# Variants of an antibody Fv against the cyclin-dependent kinases regulatory subunit

Target, the eukaryotic cyclin-dependent kinases regulatory subunit: MPSAPHYSSKYYDDKYEYRHVILPSEISSLIPRDVLLTEDECRKLGIRQSDGWEHYANHKPEPHILLFRRPHSGIPNDVDYL

Starting Fv, with heavy (H:) and light (L:) chains each numbered sequentially: VH: QVQLQESGPGLVKPSETLSLTCTVSGFSVSSYQSHWVRQAPGKGLEWLGVITDGGVTSYNTPFTSRLTISVDTSKNQFSLKLSSVTAADTAVYYCAREDSDALDHWGQGTLVTVSS VL: EIVLTQSPDFQSVTPKEKVTITCRASQSVLIFLHWYQQKPDQSPKLLIKHAKELQSGIPSRFSGSGSGTDFTLTINSLEAEDAATYYCQQDLLRPYTFGQGTKLEIK

A model of the two together, with the target as the first chain:
């Protein structure tokens, strides 16, 4: 059975909330290098997130780590601020 | 009834821009992903690109420099522009919608001939 | 780019016979493989999505199977109206791609 993705805690700046997703090798091997995925393609690959998360970058030293963001209307207490 | 219909000039001169519009009814372009696919005479199907309801586009690799897909939600339309055409761009052009799973409805297709 | 290779390119078939068309992907597409039928001078028509899911209004003689890289479209008892070109298509990853097509004709 393939491993599941690993999801980070959320972190914030003034405009966006962020998270990153660490893909298992079975999934990351399917993805062409330097490609940004649509929300739908992420779901097809087994990345489970609520609506609105944009894959906006890969982590360059470790590209199996996908960086996501979406707009927010407020920053919760006790979370990371960028 | 879900319907899509392509419209635009059937003849385009080489080096000019091919421009097509897909008019849809029975659904909103803001609720589905909108695709363009073409088929050269006697050949197979070739995916050109997609635009989401949020305006995010993706184009097939050979077309990234020449293709623009856009949407006009107020007119319930989406469009294709293909610049710098050659005879190799002669094809039947189809618009299609994606129901989040597959291309479930297609237009009738329109032949565009690039003639020098 | 994920290449889809269909087999055969062409087949002349007798009504009532079973027909099998294959589609092989150059890398896994999981279950995100769809089948379309295109009759002469017509638009493509979705037959099967997600390898196996038969679309509403499509006769039950059509079925699909497979996952990963190897997929099959089966017509269990061919009818004359099934003479058409059949395409597989993947949409796991952009660019989305079609197979080259399989043309079925009636003997």
């Amino acid at each position: 059975m393939p491993s599941a993705p690993h999801y980070s805690s959320k972190y914030y700046d003034d405009k966006y909330e962020y998270r990153h997703v660490i893909l298992p090798s079975e999934i990351s091997s399917l993805i062409p290098r330097d490609v940004l995925l649509t929300e739908d393609e992420c779901r097809k690959l087994g990345i489970r997130q609520s609506d609105g998360w944009e894959h906006y970058a890969n982590h360059k030293p470790e590209p199996h780590i996908l960086l996501f963001r979406r707009p927010h209307s407020g920053i919760p207490n006790d979370v990371d601020y960028l | 009834q879900v319907q899509l219909q392509e419209s635009g000039p059937g003849l385009v001169k080489p080096s000019e821009t091919l421009s097509l519009t897909c008019t849809v009814s029975g659904f909103s372009v803001s609720s589905y992903q909108s695709h363009w696919v073409r088929q050269a005479p006697g050949k197979g199907l070739e995916w050109l690109g997609v635009i989401t309801d949020g305006g995010v586009t993706s184009y097939n690799t050979p077309f990234t420099s020449r293709l623009t897909i856009s949407v006009d939600t107020s007119k319930n339309q989406f469009s294709l522009k293909l610049s710098s055409v050659t005879a190799a761009d002669t094809a039947v052009y189809y618009c299609a919608r994606e129901d989040s799973d597959a291309l479930d409805h297609w237009g009738q297709g329109t032949l565009v001939t690039v003639s020098s | 780019e994920i290449v889809l290779t269909q087999s055969p390119d062409f087949q002349s078939v007798t009504p009532k016979e079973k027909v099998t068309i294959t589609c092989r992907a150059s890398q896994s597409v999981l279950i995100f493989l769809h089948w379309y039928q295109q009759k002469p001078d017509q638009s493509p028509k979705l037959l099967i999505k997600h390898a196996k899911e038969l679309q509403s209004g499509i006769p039950s003689r059509f079925s699909g199977s497979g996952s990963g890289t190897d997929f099959t479209l089966t017509i269990n008892s061919l009818e004359a109206e099934d003479a058409a070109t059949y395409y597989c298509q993947q949409d796991l990853l952009r660019p989305y791609t079609f197979g080259q097509g399989t043309k079925l004709e009636i003997k």

Nothing here has been measured, and all structures and effects on binding are computed predictions.

## Round 1

Tyrosine goes in place of L:Leu30, which grazes target Leu30 and Lys44, and isoleucine in place of L:Leu93, which skims a largely nonpolar patch around target Leu37. The variant is predicted to be a weaker binder than the starting design, which remains the incumbent. No reliable pose emerges to explain why.

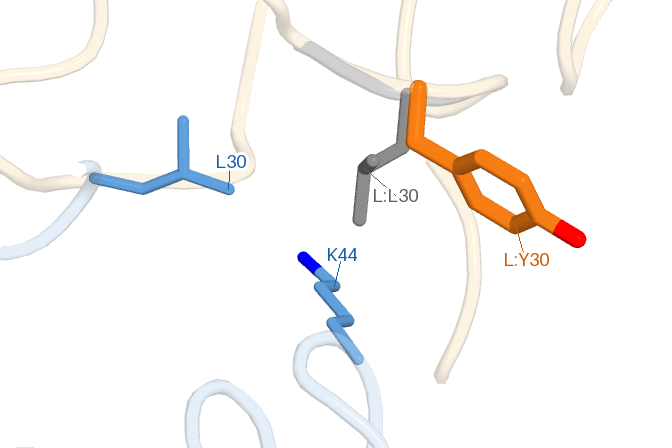
Tyrosine (orange) in place of L:Leu30 (gray), overlaid on the earlier pose, with target Leu30 and Lys44 (blue). The close-ups each come from a single predicted structure, whose polar contacts are dashed; the text goes by what most predictions agree on, which may be fewer bonds.

## Round 2

Threonine stands in place of L:Ser28, which brushes target Leu30, and leucine in place of L:Arg94, which rests against target Thr38 and forms a salt bridge and backbone hydrogen bond with target Glu41. The computed verdict is an impaired binder, and the incumbent stays. The pose is uncertain, but leucine's inability to pair with a carboxylate may contribute.

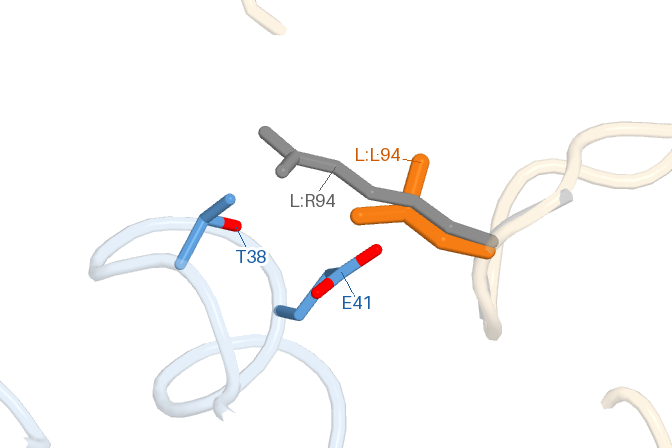
Leucine in place of L:Arg94, overlaid beside target Thr38 and Glu41.

## Round 3

The mutations are threonine in place of H:Ser58, which has no lasting target contact, and tryptophan in place of L:Tyr96, which just reaches target Glu41. Against the incumbent, predicted binding is far better, and both are carried forward.

Neither new residue touches the target steadily. Elsewhere, H:Gln33 gains a hydrogen bond to target Asp40, and H:Asp101 gains salt bridges to target Arg43 and Lys44. The pair may act indirectly, settling the heavy-chain loops against this charged helix.

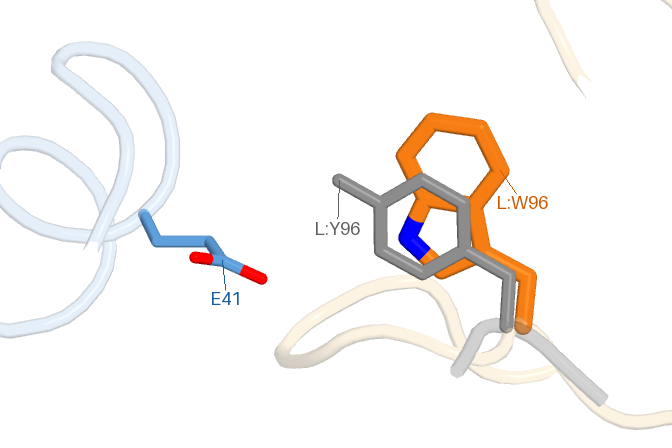
Tryptophan in place of L:Tyr96, with target Glu41.

## Round 4

Lysine goes in place of H:Asp53, a CDR-H2 residue without a regular partner on the target. The variant is expected to bind more strongly and becomes the incumbent. Lysine finds no partner either, so contacts do not explain the gain, although the charge reversal could act at a distance.

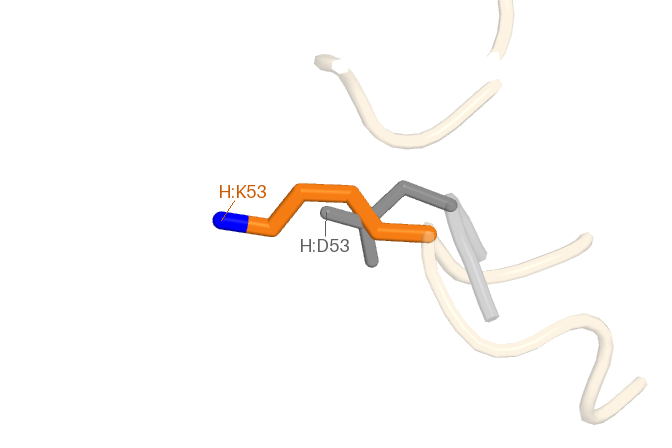
Lysine in place of H:Asp53, with no target residue near enough to draw.

## Round 5

In CDR-L3, tryptophan stands in place of L:Asp91 and threonine in place of L:Leu93. The aspartate holds target Lys44 through a salt bridge and a backbone hydrogen bond, while the leucine now lies against target Glu41. What the pair produces in the model is far weaker binding, and it is set aside. No dependable pose is found; the bulky indole may crowd the site, though the threonine could also matter.

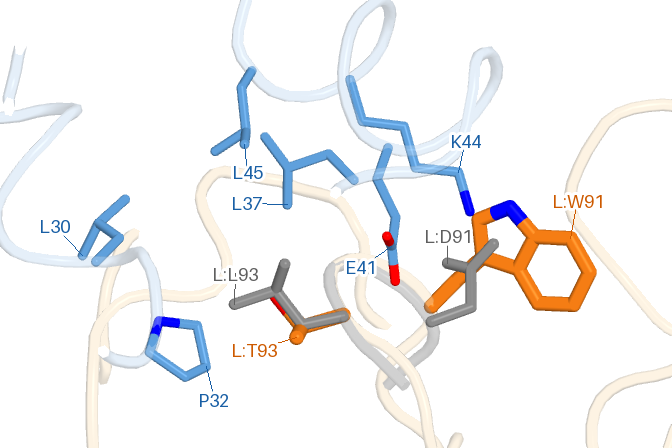
Tryptophan in place of L:Asp91 and threonine in place of L:Leu93, overlaid beside target Leu37, Glu41, Lys44 and Leu45.

## Round 6

Serine returns in place of H:Thr58, which makes no steady contact, and also goes in place of L:Asp91, a salt-bridge partner of target Lys44. Predicted binding is improved, and this variant becomes the incumbent.

L:Ser91 gives up the salt bridge but keeps the backbone hydrogen bond, and H:Asp101 now packs against target Lys44. A small neutral neighbor may let that lysine settle against the heavy chain, although neither mutation is tested alone.

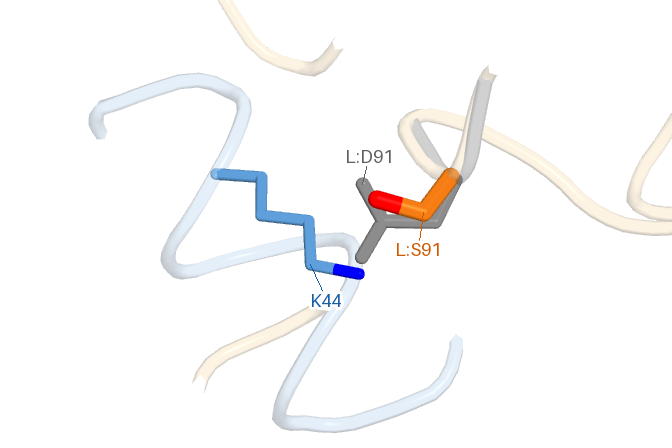
Serine in place of L:Asp91, with target Lys44.

## Round 7

Asparagine goes in place of H:Asp101, the CDR-H3 partner of target Arg43 and Lys44, and arginine in place of L:Phe32, which leans on the same lysine from CDR-L1. The variant is modelled as a far weaker binder than the incumbent and is dropped. It cannot be placed reliably, but removing an acid and adding a base near two positive residues is probably unfavorable.

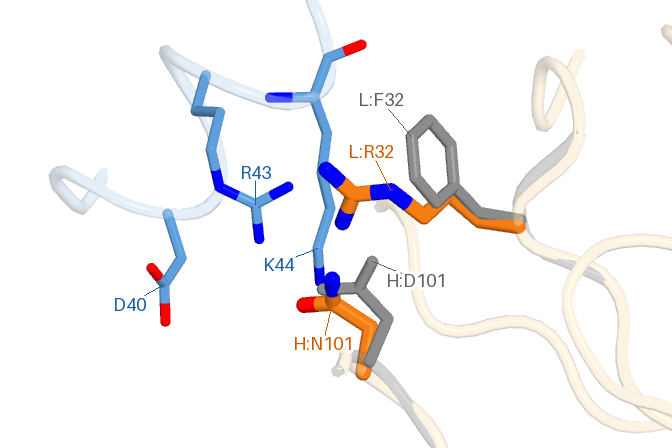
Asparagine in place of H:Asp101 and arginine in place of L:Phe32, overlaid beside target Asp40, Arg43 and Lys44.

## Round 8

This round puts asparagine in place of L:Phe32 and glutamine in place of L:Leu92. Both old residues press on target Lys44, and the leucine also meets target Leu45. The predicted verdict is a severely impaired binder, so the incumbent holds. The geometry is unresolved; polar amides may be poor cover for the hydrocarbon parts of these target side chains.

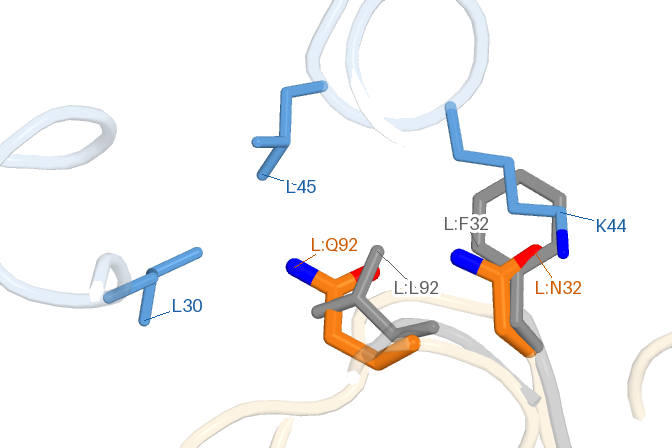
Asparagine in place of L:Phe32 and glutamine in place of L:Leu92, overlaid beside target Leu30, Lys44 and Leu45.

## Round 9

Glutamate stands in place of L:Ser91, which makes a backbone hydrogen bond to target Lys44. Relative to the incumbent, computed binding is worse, and serine stays.

Glutamate keeps that bond and adds both packing and a salt bridge to the lysine, so the contacts alone do not explain the loss. Confining a second carboxylate near a lysine already paired with H:Asp101 may cost more than it returns.

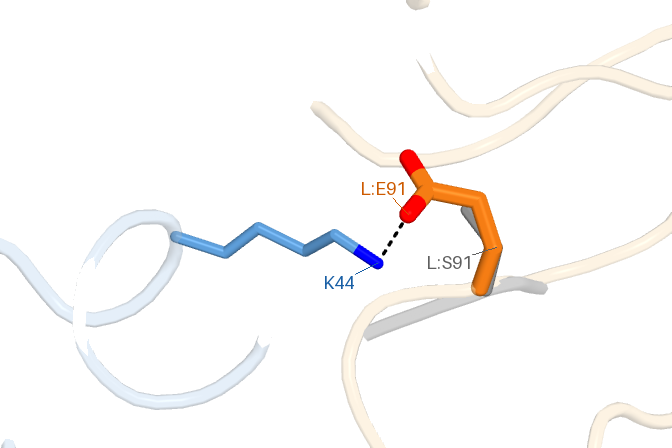
Glutamate in place of L:Ser91, with target Lys44.

## Round 10

Aspartate goes in place of H:Thr52, which lacks a steady contact, and phenylalanine in place of L:Leu93, which rests on target Glu41. The variant is expected to bind about as strongly as the incumbent, which is retained.

H:Asp52 finds no partner. The phenylalanine spreads over target Leu30, Ile31, Pro32, Leu37, Glu41 and Leu45, and L:Ser28 settles on target Leu30, but L:Leu92 loses its packing against target Leu45. Gains and losses may cancel.

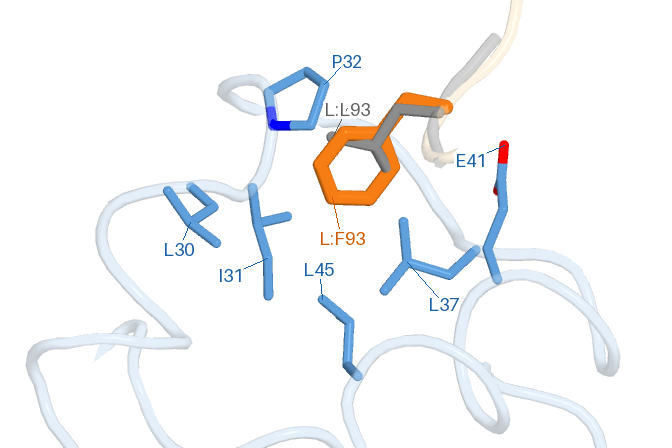
Phenylalanine in place of L:Leu93, with target Leu30, Ile31, Pro32, Leu37, Glu41 and Leu45.

## Round 11

The sole mutation is serine in place of H:Asp101, which bridges target Arg43 and Lys44. What it produces is far weaker predicted binding, and it is not kept. Serine makes no lasting contact and the pose shifts, suggesting that the carboxylate anchors the Fv on the helix.

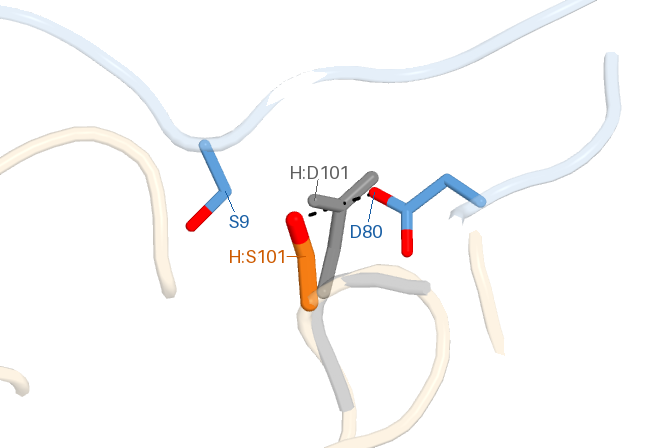
Serine in place of H:Asp101, with the earlier binder overlaid on the new pose beside target Ser9 and Asp80.

## Round 12

Threonine goes in place of L:Arg94. The arginine hydrogen-bonds to the backbone of target Leu36, lies along target Thr38 and Glu41, and forms a salt bridge with the latter. Modelled binding is greatly impaired, and arginine stays.

Threonine keeps a backbone hydrogen bond to target Glu41 and adds another hydrogen bond to it, but the other contacts disappear. The position appears to need arginine's reach and charge.

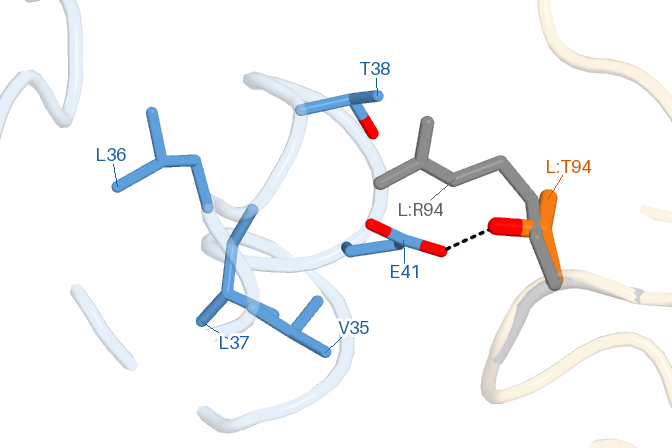
Threonine in place of L:Arg94, with target Val35, Leu36, Leu37, Thr38 and Glu41.

## Round 13

Tyrosine stands in place of H:Asp101, which pairs with target Arg43 and Lys44, and histidine in place of L:Leu93, which abuts target Glu41. The variant is predicted to be a much weaker binder than the incumbent and is discarded. No trustworthy pose results; losing the carboxylate is a plausible cause, with histidine's share unknown.

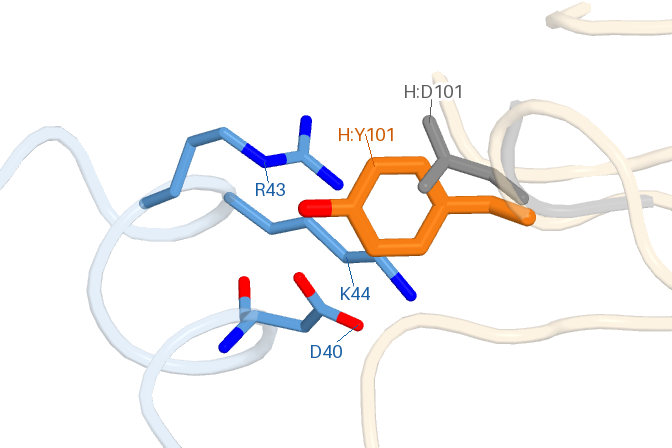
Tyrosine in place of H:Asp101, overlaid beside target Asp40, Arg43 and Lys44.

## Round 14

Glutamine goes in place of H:Asp101, the counter-charge to target Arg43 and Lys44, and leucine in place of L:Ser28, which grazes target Leu30. The computed verdict is a badly impaired binder, and the incumbent stands. Placement is uncertain and the mutations are not separated, but a neutral amide probably cannot substitute for the acid.

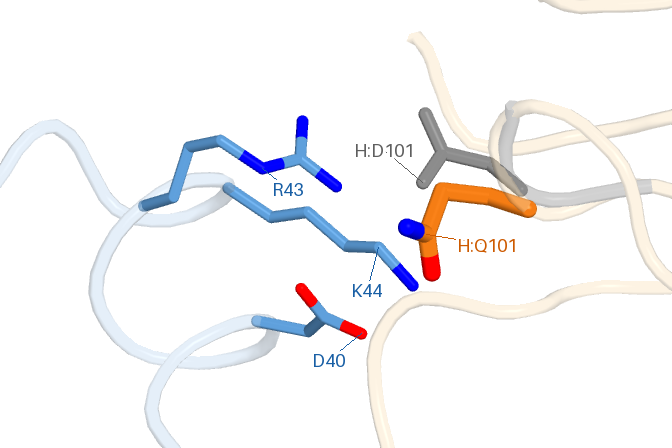
Glutamine in place of H:Asp101, overlaid beside target Asp40, Arg43 and Lys44.

## Round 15

The mutations are tryptophan in place of H:Asp101 and aspartate in place of L:Phe32. Both old residues contact target Lys44, and H:Asp101 also pairs with target Arg43. Against the incumbent, predicted binding is far worse, and neither is kept. No clear pose emerges; the relocated acid seemingly cannot make up for the original salt bridges and aromatic packing.

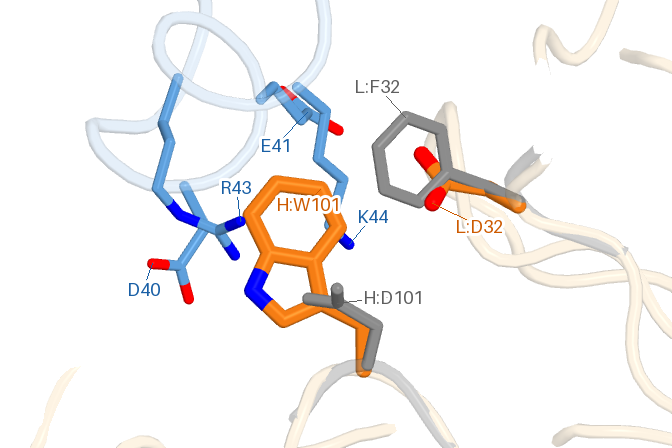
Tryptophan in place of H:Asp101 and aspartate in place of L:Phe32, overlaid beside target Asp40, Glu41, Arg43 and Lys44.

## The resulting design

The best of the series is the round 6 variant, with lysine in place of H:Asp53, serine in place of L:Asp91 and tryptophan in place of L:Tyr96. It is predicted to bind far better than the start, with moderate confidence in the modelled interface.

Its sequence: VH: QVQLQESGPGLVKPSETLSLTCTVSGFSVSSYQSHWVRQAPGKGLEWLGVITKGGVTSYNTPFTSRLTISVDTSKNQFSLKLSSVTAADTAVYYCAREDSDALDHWGQGTLVTVSS VL: EIVLTQSPDFQSVTPKEKVTITCRASQSVLIFLHWYQQKPDQSPKLLIKHAKELQSGIPSRFSGSGSGTDFTLTINSLEAEDAATYYCQQSLLRPWTFGQGTKLEIK

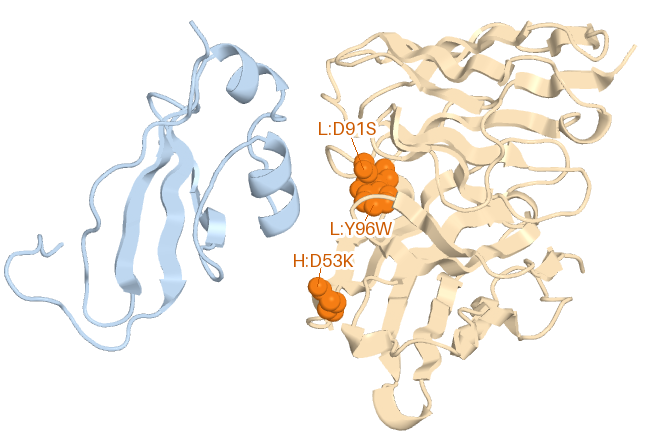
The whole complex, with the target pale blue, the binder pale orange and side chains that differ from the start as orange spheres.

## What the target wants from a binder

The predictions favor complementary charges against the target helix spanning Asp40 to Leu45: aspartate at H:101 for target Arg43 and Lys44, and arginine at L:94 for target Glu41 and the adjoining loop. Single mutations support both choices.

They also favor nonpolar packing around target Lys44 from L:Phe32 and L:Leu92, though that evidence comes from paired mutations, and a small neutral residue at L:91. Hydrogen bonds from H:Gln33 to target Asp40 and from L:Gln27 to the backbone of target Leu30 are present but untested. H:Lys53 and, less certainly, L:Trp96 are favored without any steady contact.

The predictions argue against neutral replacements for either charged anchor, polar residues at L:32 or L:92, and glutamate or perhaps great bulk at L:91. Added contacts alone, even a salt bridge, do not ensure better predicted binding.